User: How does the starting design sit on its target?

The target, a Bacillota RNA polymerase sigma factor 70 region 4 type 2 domain-containing protein: MLKDIILNAQAGNDDSILIMVDKFNPLLKKYSYKLSYDDAYNDLLADFLDLIKNIDMSRLRHNCEVGIVSYICKSVYSSYINKSKTNCKYFQSTIPFSGLNENEKYYAELSLSTVDRDDALLVSSLNEILNQHEFCIIYTIYFLGYSSADIAQSSGTSRQAVNQTKRRALEKLRKAFVV

The starting minibinder: MSQEELMEEYNKYIDIVKELVVQQFLYEVFIERLEKEGEEENKELIEALKKRLEKVEKAIDEVEKKILELQRMMN

Predicted complex (target, then binder):
Amino acid sequence: MLKDIILNAQAGNDDSILIMVDKFNPLLKKYSYKLSYDDAYNDLLADFLDLIKNIDMSRLRHNCEVGIVSYICKSVYSSYINKSKTNCKYFQSTIPFSGLNENEKYYAELSLSTVDRDDALLVSSLNEILNQHEFCIIYTIYFLGYSSADIAQSSGTSRQAVNQTKRRALEKLRKAFVV
Amino acid sequence: MSQEELMEEYNKYIDIVKELVVQQFLYEVFIERLEKEGEEENKELIEALKKRLEKVEKAIDEVEKKILELQRMMN
């Protein structure tokens, strides 16, 4: 699904390009505000469009949809960090790690120690809790923005069956995350 | 610490923060869509996800502080 949108955008389809911008616009806006200069959004957008044009879909790993989102997010962050090196006062004003008081230092060290485990947070947690079918439906609806009707049409199943699977998946997640 | 060791450490933390940024985006999108679908119906799940997002946001802040510290040491 996302792969097809990208391939159409690479072929020059303007609607597909706009879909890609809309899906990632919250990320582009967030980092443009952090950069704080007048053309930041347009500069990030230009890099984003260049990224979409040049993605080599054959080099992406397993879980094509998840991998594409991960790659794009990381690439937008890389664009942000490169631009921030020249203009960002925020990083210059950040308190050094060594300047934290004892409680802040302990909390910071605890956060760093959980970072490797946090690599398995949302997508890994979803895969651990949900079966593959449930995961695909949740990911398509909530991360890719398709409706249950869209999924039913494309998979040849009923909208009601898709909604039942969605409800079961959300209940599993509620039980696992709320505890 | 040599400049090579500092660069390796810097690149390690850059990789870590990129993974956290992916997590932040995924949490934000999931929460937003659940809220639009029915905030009261999904209230418990939304609150649990926001608590996890807060942990990710704090981790990003701390890793970025470390990245800045390493940048200063390399200059």
């Amino acid at each position: 699904m996302l792969k097809d949108i990208i391939l159409n955008a690479q072929a020059g389809n303007d609607d597909s390009i706009l879909i890609m911008v809309d899906k990632f616009n919250p990320l582009l806006k967030k980092y443009s505000y952090k950069l704080s200069y007048d053309d930041a959004y347009n500069d990030l957008l230009a890099d984003f469009l260049d990224l979409i044009k040049n993605i080599d879909m054959s080099r992406l790993r397993h879980n094509c949809e998840v991998g594409i989102v991960s790659y794009i997010c990381k690439s937008v962050y890389s664009s942000y960090i490169n631009k921030s090196k020249t203009n960002c006062k925020y990083f210059q004003s950040t308190i050094p790690f060594s300047g934290l008081n004892e409680n802040e230092k302990y909390y910071a060290e605890l956060s760093l120690s959980t970072v490797d485990r946090d690599d398995a947070l949302l997508v890994s947690s979803l895969n651990e809790i949900l079966n593959q079918h449930e995961f695909c439906i949740i990911y398509t609806i909530y991360f890719l923005g398709y409706s249950s009707a869209d999924i039913a049409q494309s998979s040849g199943t009923s909208r009601q069956a898709v909604n039942q699977t969605k409800r079961r998946a959300l209940e599993k997640l509620r039980k696992a995350f709320v505890v | 610490m040599s400049q090579e060791e500092l660069m390796e450490e810097y690149n390690k933390y850059i990789d870590i923060v990129k993974e956290l940024v992916v997590q932040q985006f995924l949490y934000e999108v999931f929460i937003e869509r659940l809220e639009k679908e029915g905030e009261e119906e999904n209230k418990e799940l939304i609150e649990a996800l926001k608590k996890r997002l807060e942990k990710v946001e704090k981790a990003i802040d701390e890793v970025e502080k470390k990245i800045l510290e390493l940048q200063r040491m390399m200059n």

Model: The binder's first helix makes most of the contacts. Its Phe25 rests against target Phe24, Leu27, Val69 and Cys73, while its Phe30 meets target Tyr142, Phe143, Leu170 and Leu173. The second helix covers target Phe177, and salt bridges supplement these hydrophobic patches. All structures and binding effects here are computed, not measured in a laboratory.

User: The first candidate swaps binder Lys58 to Tyr, Leu68 to Ile and Arg72 to Asp. What happens?

Model: The set is predicted to be neutral and is not kept. None of the original residues holds a steady contact. Tyr58 reaches target Ser111, Ile68 grazes target Phe91 and Asp72 stays free, suggesting these positions contribute little here.

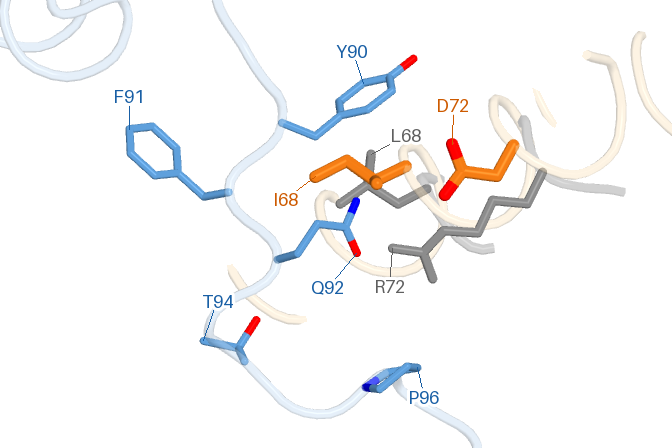
Leu68 to Ile and Arg72 to Asp near target Phe91, with old side chains gray, new ones orange and target residues blue. In every panel, a dashed line is a polar contact in that particular model; the discussion ignores those that don't recur across predictions.

User: What about Ala48 to Glu and Arg52 to Asn?

Model: They are predicted to be harmless, but bring no gain and are dropped. Glu48 touches target Phe177 and Val178 as alanine does, while the shorter Asn52 only brushes Phe177. The arginine seems dispensable here.

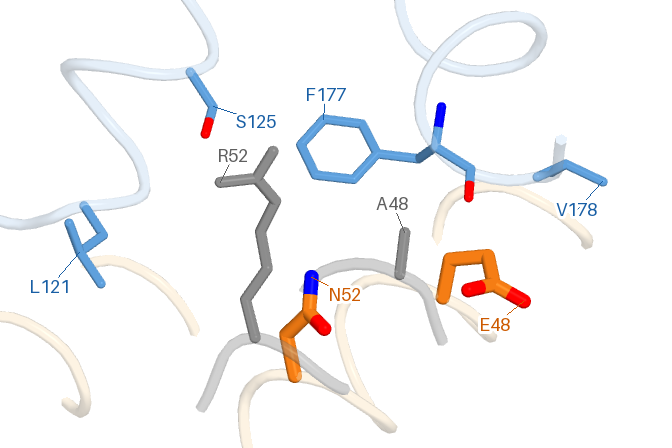
Ala48 to Glu and Arg52 to Asn beside target Phe177 and Val178.

User: And Val21 to Phe, Phe25 to Ala and Tyr27 to Leu?

Model: Predicted binding is about unchanged, so the starting design stays. The binder moves: Phe21 leaves target Tyr31 and Tyr77 for Val66, Val69 and Ser70, and Ala25 gives up the phenylalanine's patch for target Tyr77. Leu27 still touches target Leu122.

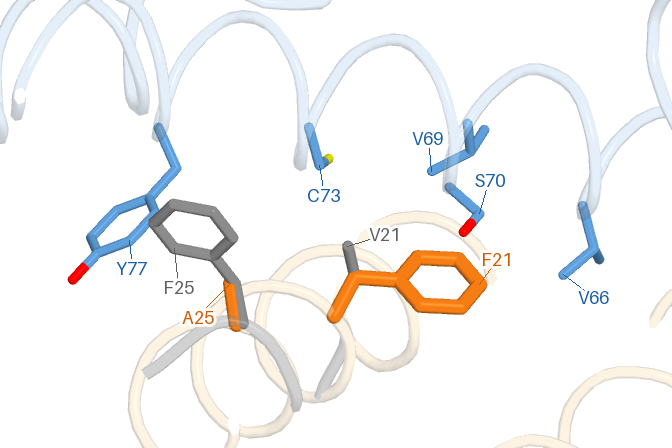
Val21 to Phe and Phe25 to Ala with target Val66, Val69, Ser70 and Tyr77.

User: How do Glu19 to Phe, Phe30 to Arg and Arg52 to Val fare?

Model: They are predicted to impair binding severely, and the binder cannot be placed reliably. Plausible causes are losing Glu19's salt bridge to target Lys74 and putting a charge into Phe30's hydrophobic site, though neither is isolated.

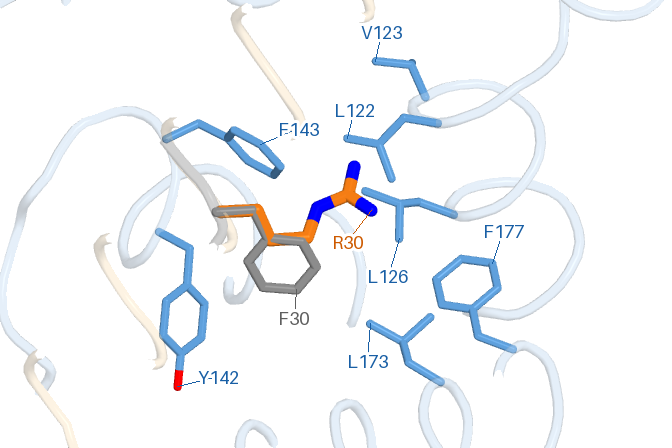
Phe30 to Arg, overlaid on the earlier pose near target Tyr142, Phe143 and Leu173.

User: Suppose Lys18 goes to Leu, Arg33 to His and Glu69 to Arg?

Model: That is predicted to be neutral and is not carried forward. As the binder repositions, Leu18 trades the lysine's contacts with target Lys74 and Ser78 for hydrophobic ones with Phe24, Val69 and Cys73, perhaps an even exchange. His33 keeps target Tyr142 and hydrogen-bonds to its backbone. Position 69 remains unengaged.

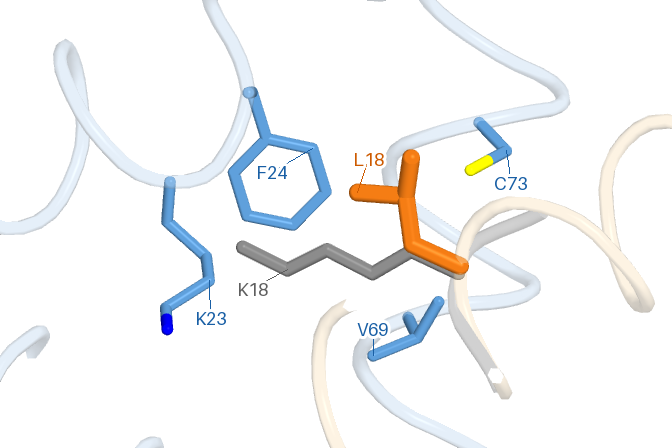
Lys18 to Leu with target Phe24, Val69 and Cys73.

User: What follows from Glu19 to Arg, Leu34 to Phe and Glu37 to Ala?

Model: This candidate is much less likely to bind, by the model, and docks differently. Arg19 finds no steady partner, and Ala37 loses the salt bridge to target Lys166 and the hydrogen bond to Tyr142. Phe34 adds target Leu170, but removing the acids that pair with target lysines probably outweighs that.

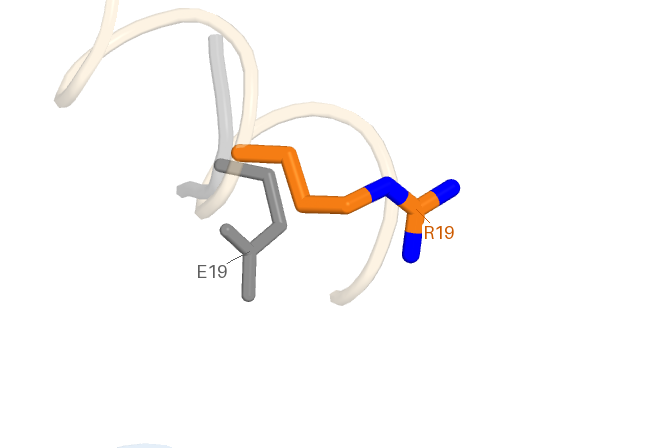
Glu19 to Arg, with no target residue close enough to draw.

User: And Val17 to Trp, Phe30 to Val and Leu68 to Trp?

Model: Together they are predicted to be deleterious. Trp17 loses the valine's contact with target Tyr77, Trp68 finds no lasting partner, and Val30 retains only target Phe143. Valine may be too small for that site, although the binder also slides and loses Glu19's salt bridge.

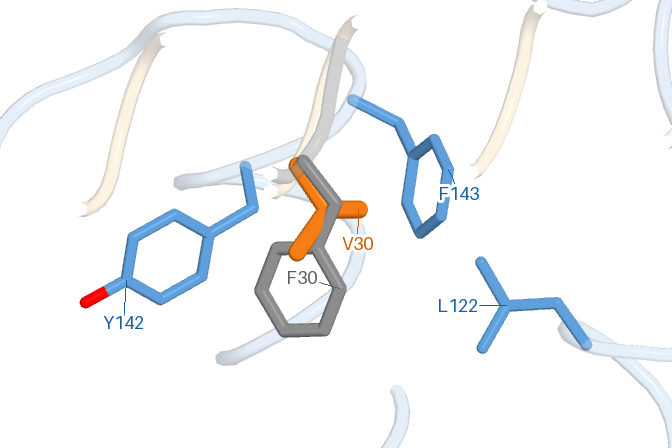
Phe30 to Val near target Leu122, Tyr142 and Phe143.

User: What do Glu19 to Ile, Gln23 to Arg and Arg33 to Ile do?

Model: They are predicted to be very harmful, leaving no trustworthy binding arrangement. Isoleucine cannot form a salt bridge with target Lys74, and arginine may fit poorly where Gln23 hydrogen-bonds to the backbone of target Leu122. Arg33's contact with target Tyr142 is also at stake, so blame is uncertain.

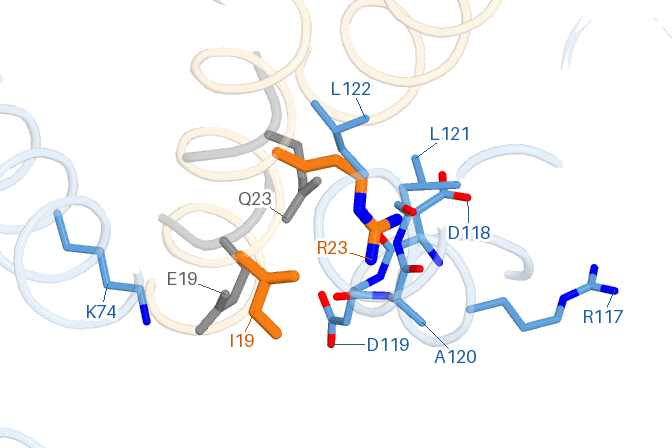
Gln23 to Arg and Glu19 to Ile, overlaid on the earlier pose near target Lys74, Leu121 and Leu122.

User: What if Phe25 to Ala and Tyr27 to Leu come alone?

Model: The pair is predicted to be harmless, and the starting design remains the best design so far. Again Ala25 meets target Tyr77 and Leu27 keeps Leu122. Binder Val17 now reaches target Val66 and Val69, so repositioning may compensate for the missing ring. The earlier Val21 to Phe evidently adds little to this pair.

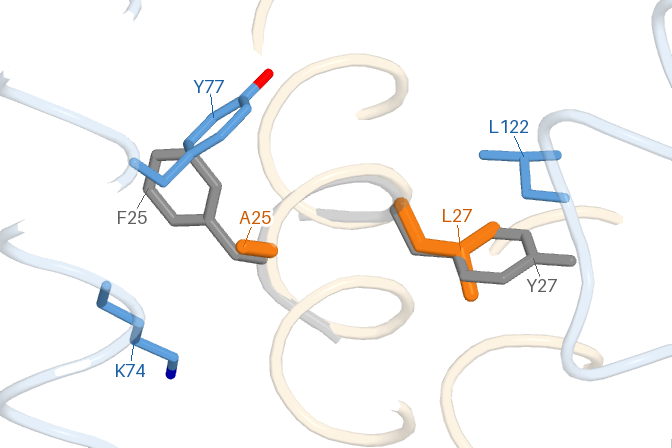
Phe25 to Ala and Tyr27 to Leu with target Tyr77 and Leu122.

User: How about Val22 to Tyr and Leu45 to Arg?

Model: The prediction is that they greatly impair binding, with no dependable placement. Tyrosine may crowd the valine's spot against target Ser70 and Lys74, while arginine brings charge to Leu45's hydrophobic contact with target Leu173 and Phe177. Either could be responsible.

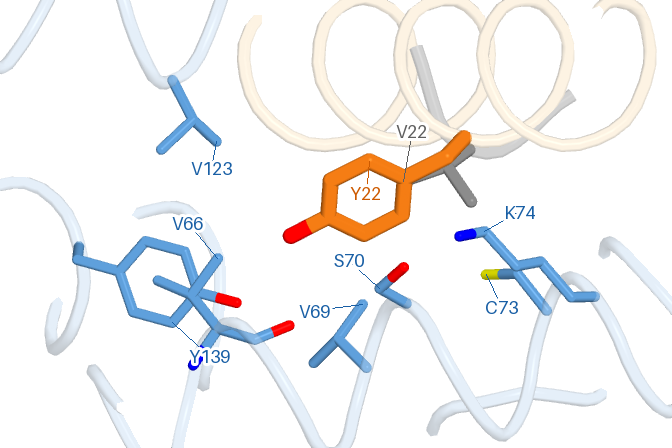
Val22 to Tyr, overlaid on the earlier pose near target Ser70, Cys73 and Lys74.

User: And Tyr10 to Gly with Val63 to Ala?

Model: These are predicted to improve binding, making this the best design so far. The old residues only skim target Lys85 and Leu112; Gly10 grazes target Phe97 and Ala63 has no steady contact. Less bulk may let the binder resettle, since its Met7 now meets target Phe97 and its Asn11 hydrogen-bonds to the backbone of Ser98 and Gly99.

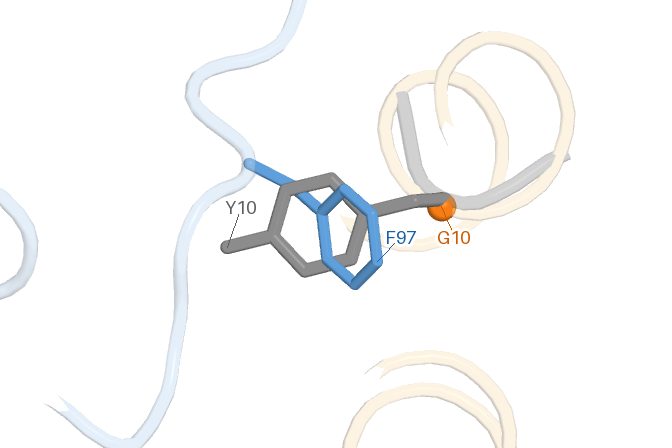
Tyr10 to Gly near target Phe97.

User: On that design, what about Asn11 to Asp, Ala59 to Leu and Gln71 to Ile?

Model: The combination is predicted to be harmful. Asp11 touches target Phe97 but loses those backbone hydrogen bonds, perhaps because aspartate lacks asparagine's donor group. Ile71 moves from target Thr94 and Pro96 to Tyr90 and Phe91, and position 59 stays unengaged.

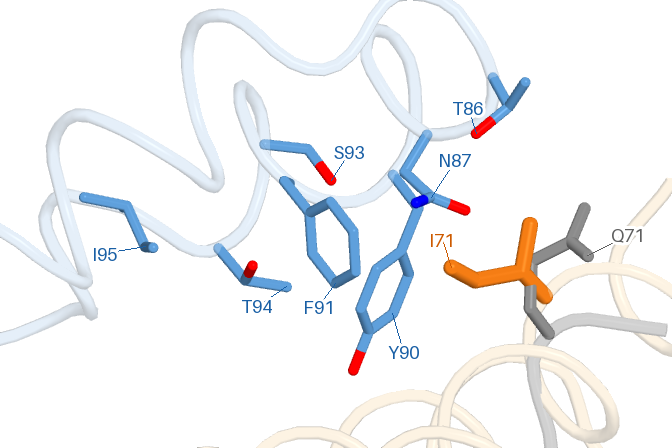
Gln71 to Ile near target Tyr90, Phe91 and Thr94.

User: And Ile14 to Tyr with Leu26 to Ser?

Model: Their predicted effect is neutral, so neither is kept. Tyr14 retains target Ile81 and gains Phe91, but loses Tyr77 and the stretch from Phe97 to Gly99. Ser26 still touches target Phe143. The contacts don't explain why the losses cost so little.

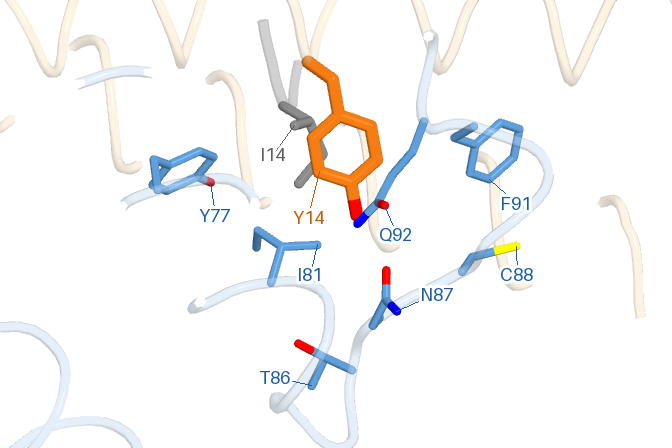
Ile14 to Tyr with target Tyr77, Ile81 and Phe91.

User: What comes of Val17 to Ala, Gln23 to Asn and Glu35 to Lys?

Model: They are predicted to be beneficial, and this becomes the best design so far. Ala17 keeps target Tyr77, and position 35 has no steady partner either way. The shorter Asn23 preserves the hydrogen bond to target Leu122's backbone and adds one to Ala120's. That may help, but the binder also moves, bringing its Met7 and Ile14 onto target Phe91, so no single swap earns the credit.

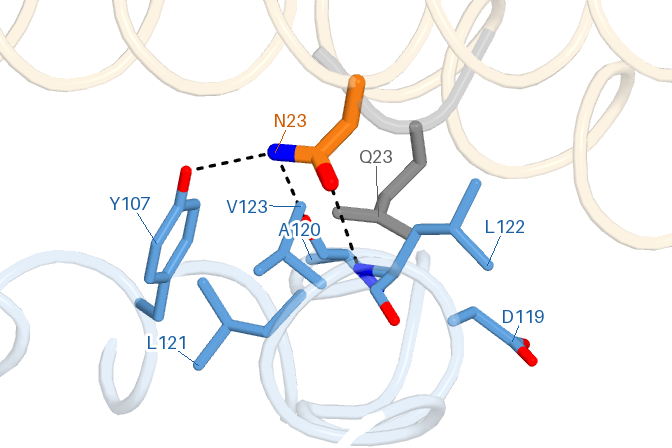
Gln23 to Asn with target Ala120, Leu121 and Leu122.

User: From there, Met7 to Lys and Asn23 to Asp?

Model: By the model, that candidate is far less likely to bind. Lys7 loses target Phe91. Asp23 hydrogen-bonds to the backbone of target Leu121 and Leu122 but lets go of Ala120. Charge may suit neither site, with target Asp118 and Asp119 possibly repelling Asp23.

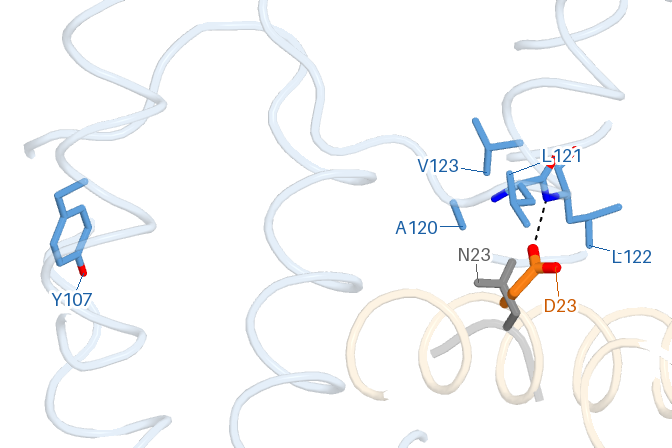
Asn23 to Asp with target Ala120, Leu121 and Leu122.

User: What about Val22 to Trp, Arg33 to Thr and Arg52 to Tyr?

Model: They are predicted to impair binding. Trp22 gains target Val66, Val69 and Val123 but leaves Lys74. Thr33 keeps target Tyr142 while losing Gly145, and Tyr52 cannot form the arginine's salt bridge with target Asp119. Binder Asn23 also loses target Ala120, so the added bulk apparently fails to repay these losses.

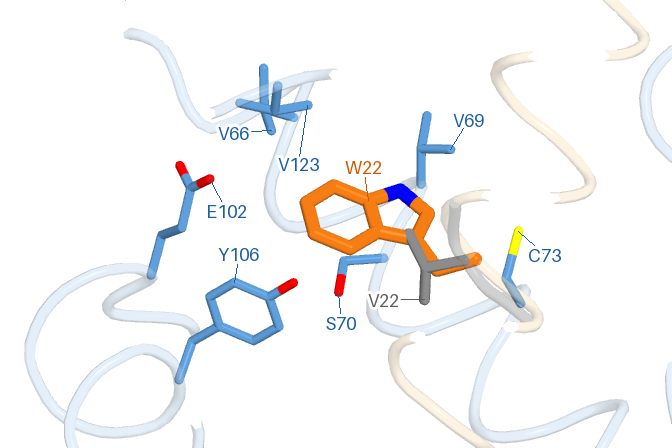
Val22 to Trp with target Val66, Val69, Ser70 and Val123.

User: Which design comes out best, and what does this target want?

Model: The best carries Tyr10 to Gly, Val17 to Ala, Gln23 to Asn, Glu35 to Lys and Val63 to Ala. It is predicted to bind far better than the start, with a confidently modelled interface.

Its sequence: MSQEELMEEGNKYIDIAKELVVNQFLYEVFIERLKKEGEEENKELIEALKKRLEKVEKAIDEAEKKILELQRMMN

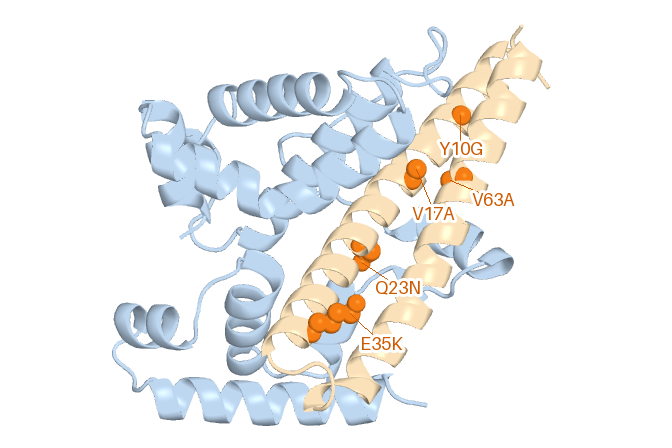
The final complex, target pale blue and binder pale orange, with side chains that differ from the start as orange spheres.

The predictions favor a large aromatic at binder position 30 against target Tyr142, Phe143, Leu170 and Leu173, and hydrophobic residues at 45 against target Phe177 and at 7 against Phe91. They favor acids at 19 and 37, facing target Lys74 and Lys166, and a neutral amide at 23 for the backbone around target Leu122. Compact side chains appear to suit binder positions 10, 17, 22 and 63, while Phe25 is replaceable when the binder can reposition.

Because swaps come in groups, these preferences are inferences. They argue against charge at binder positions 7, 23, 30 or 45, bulky rings at 17 or 22, and replacing Glu19.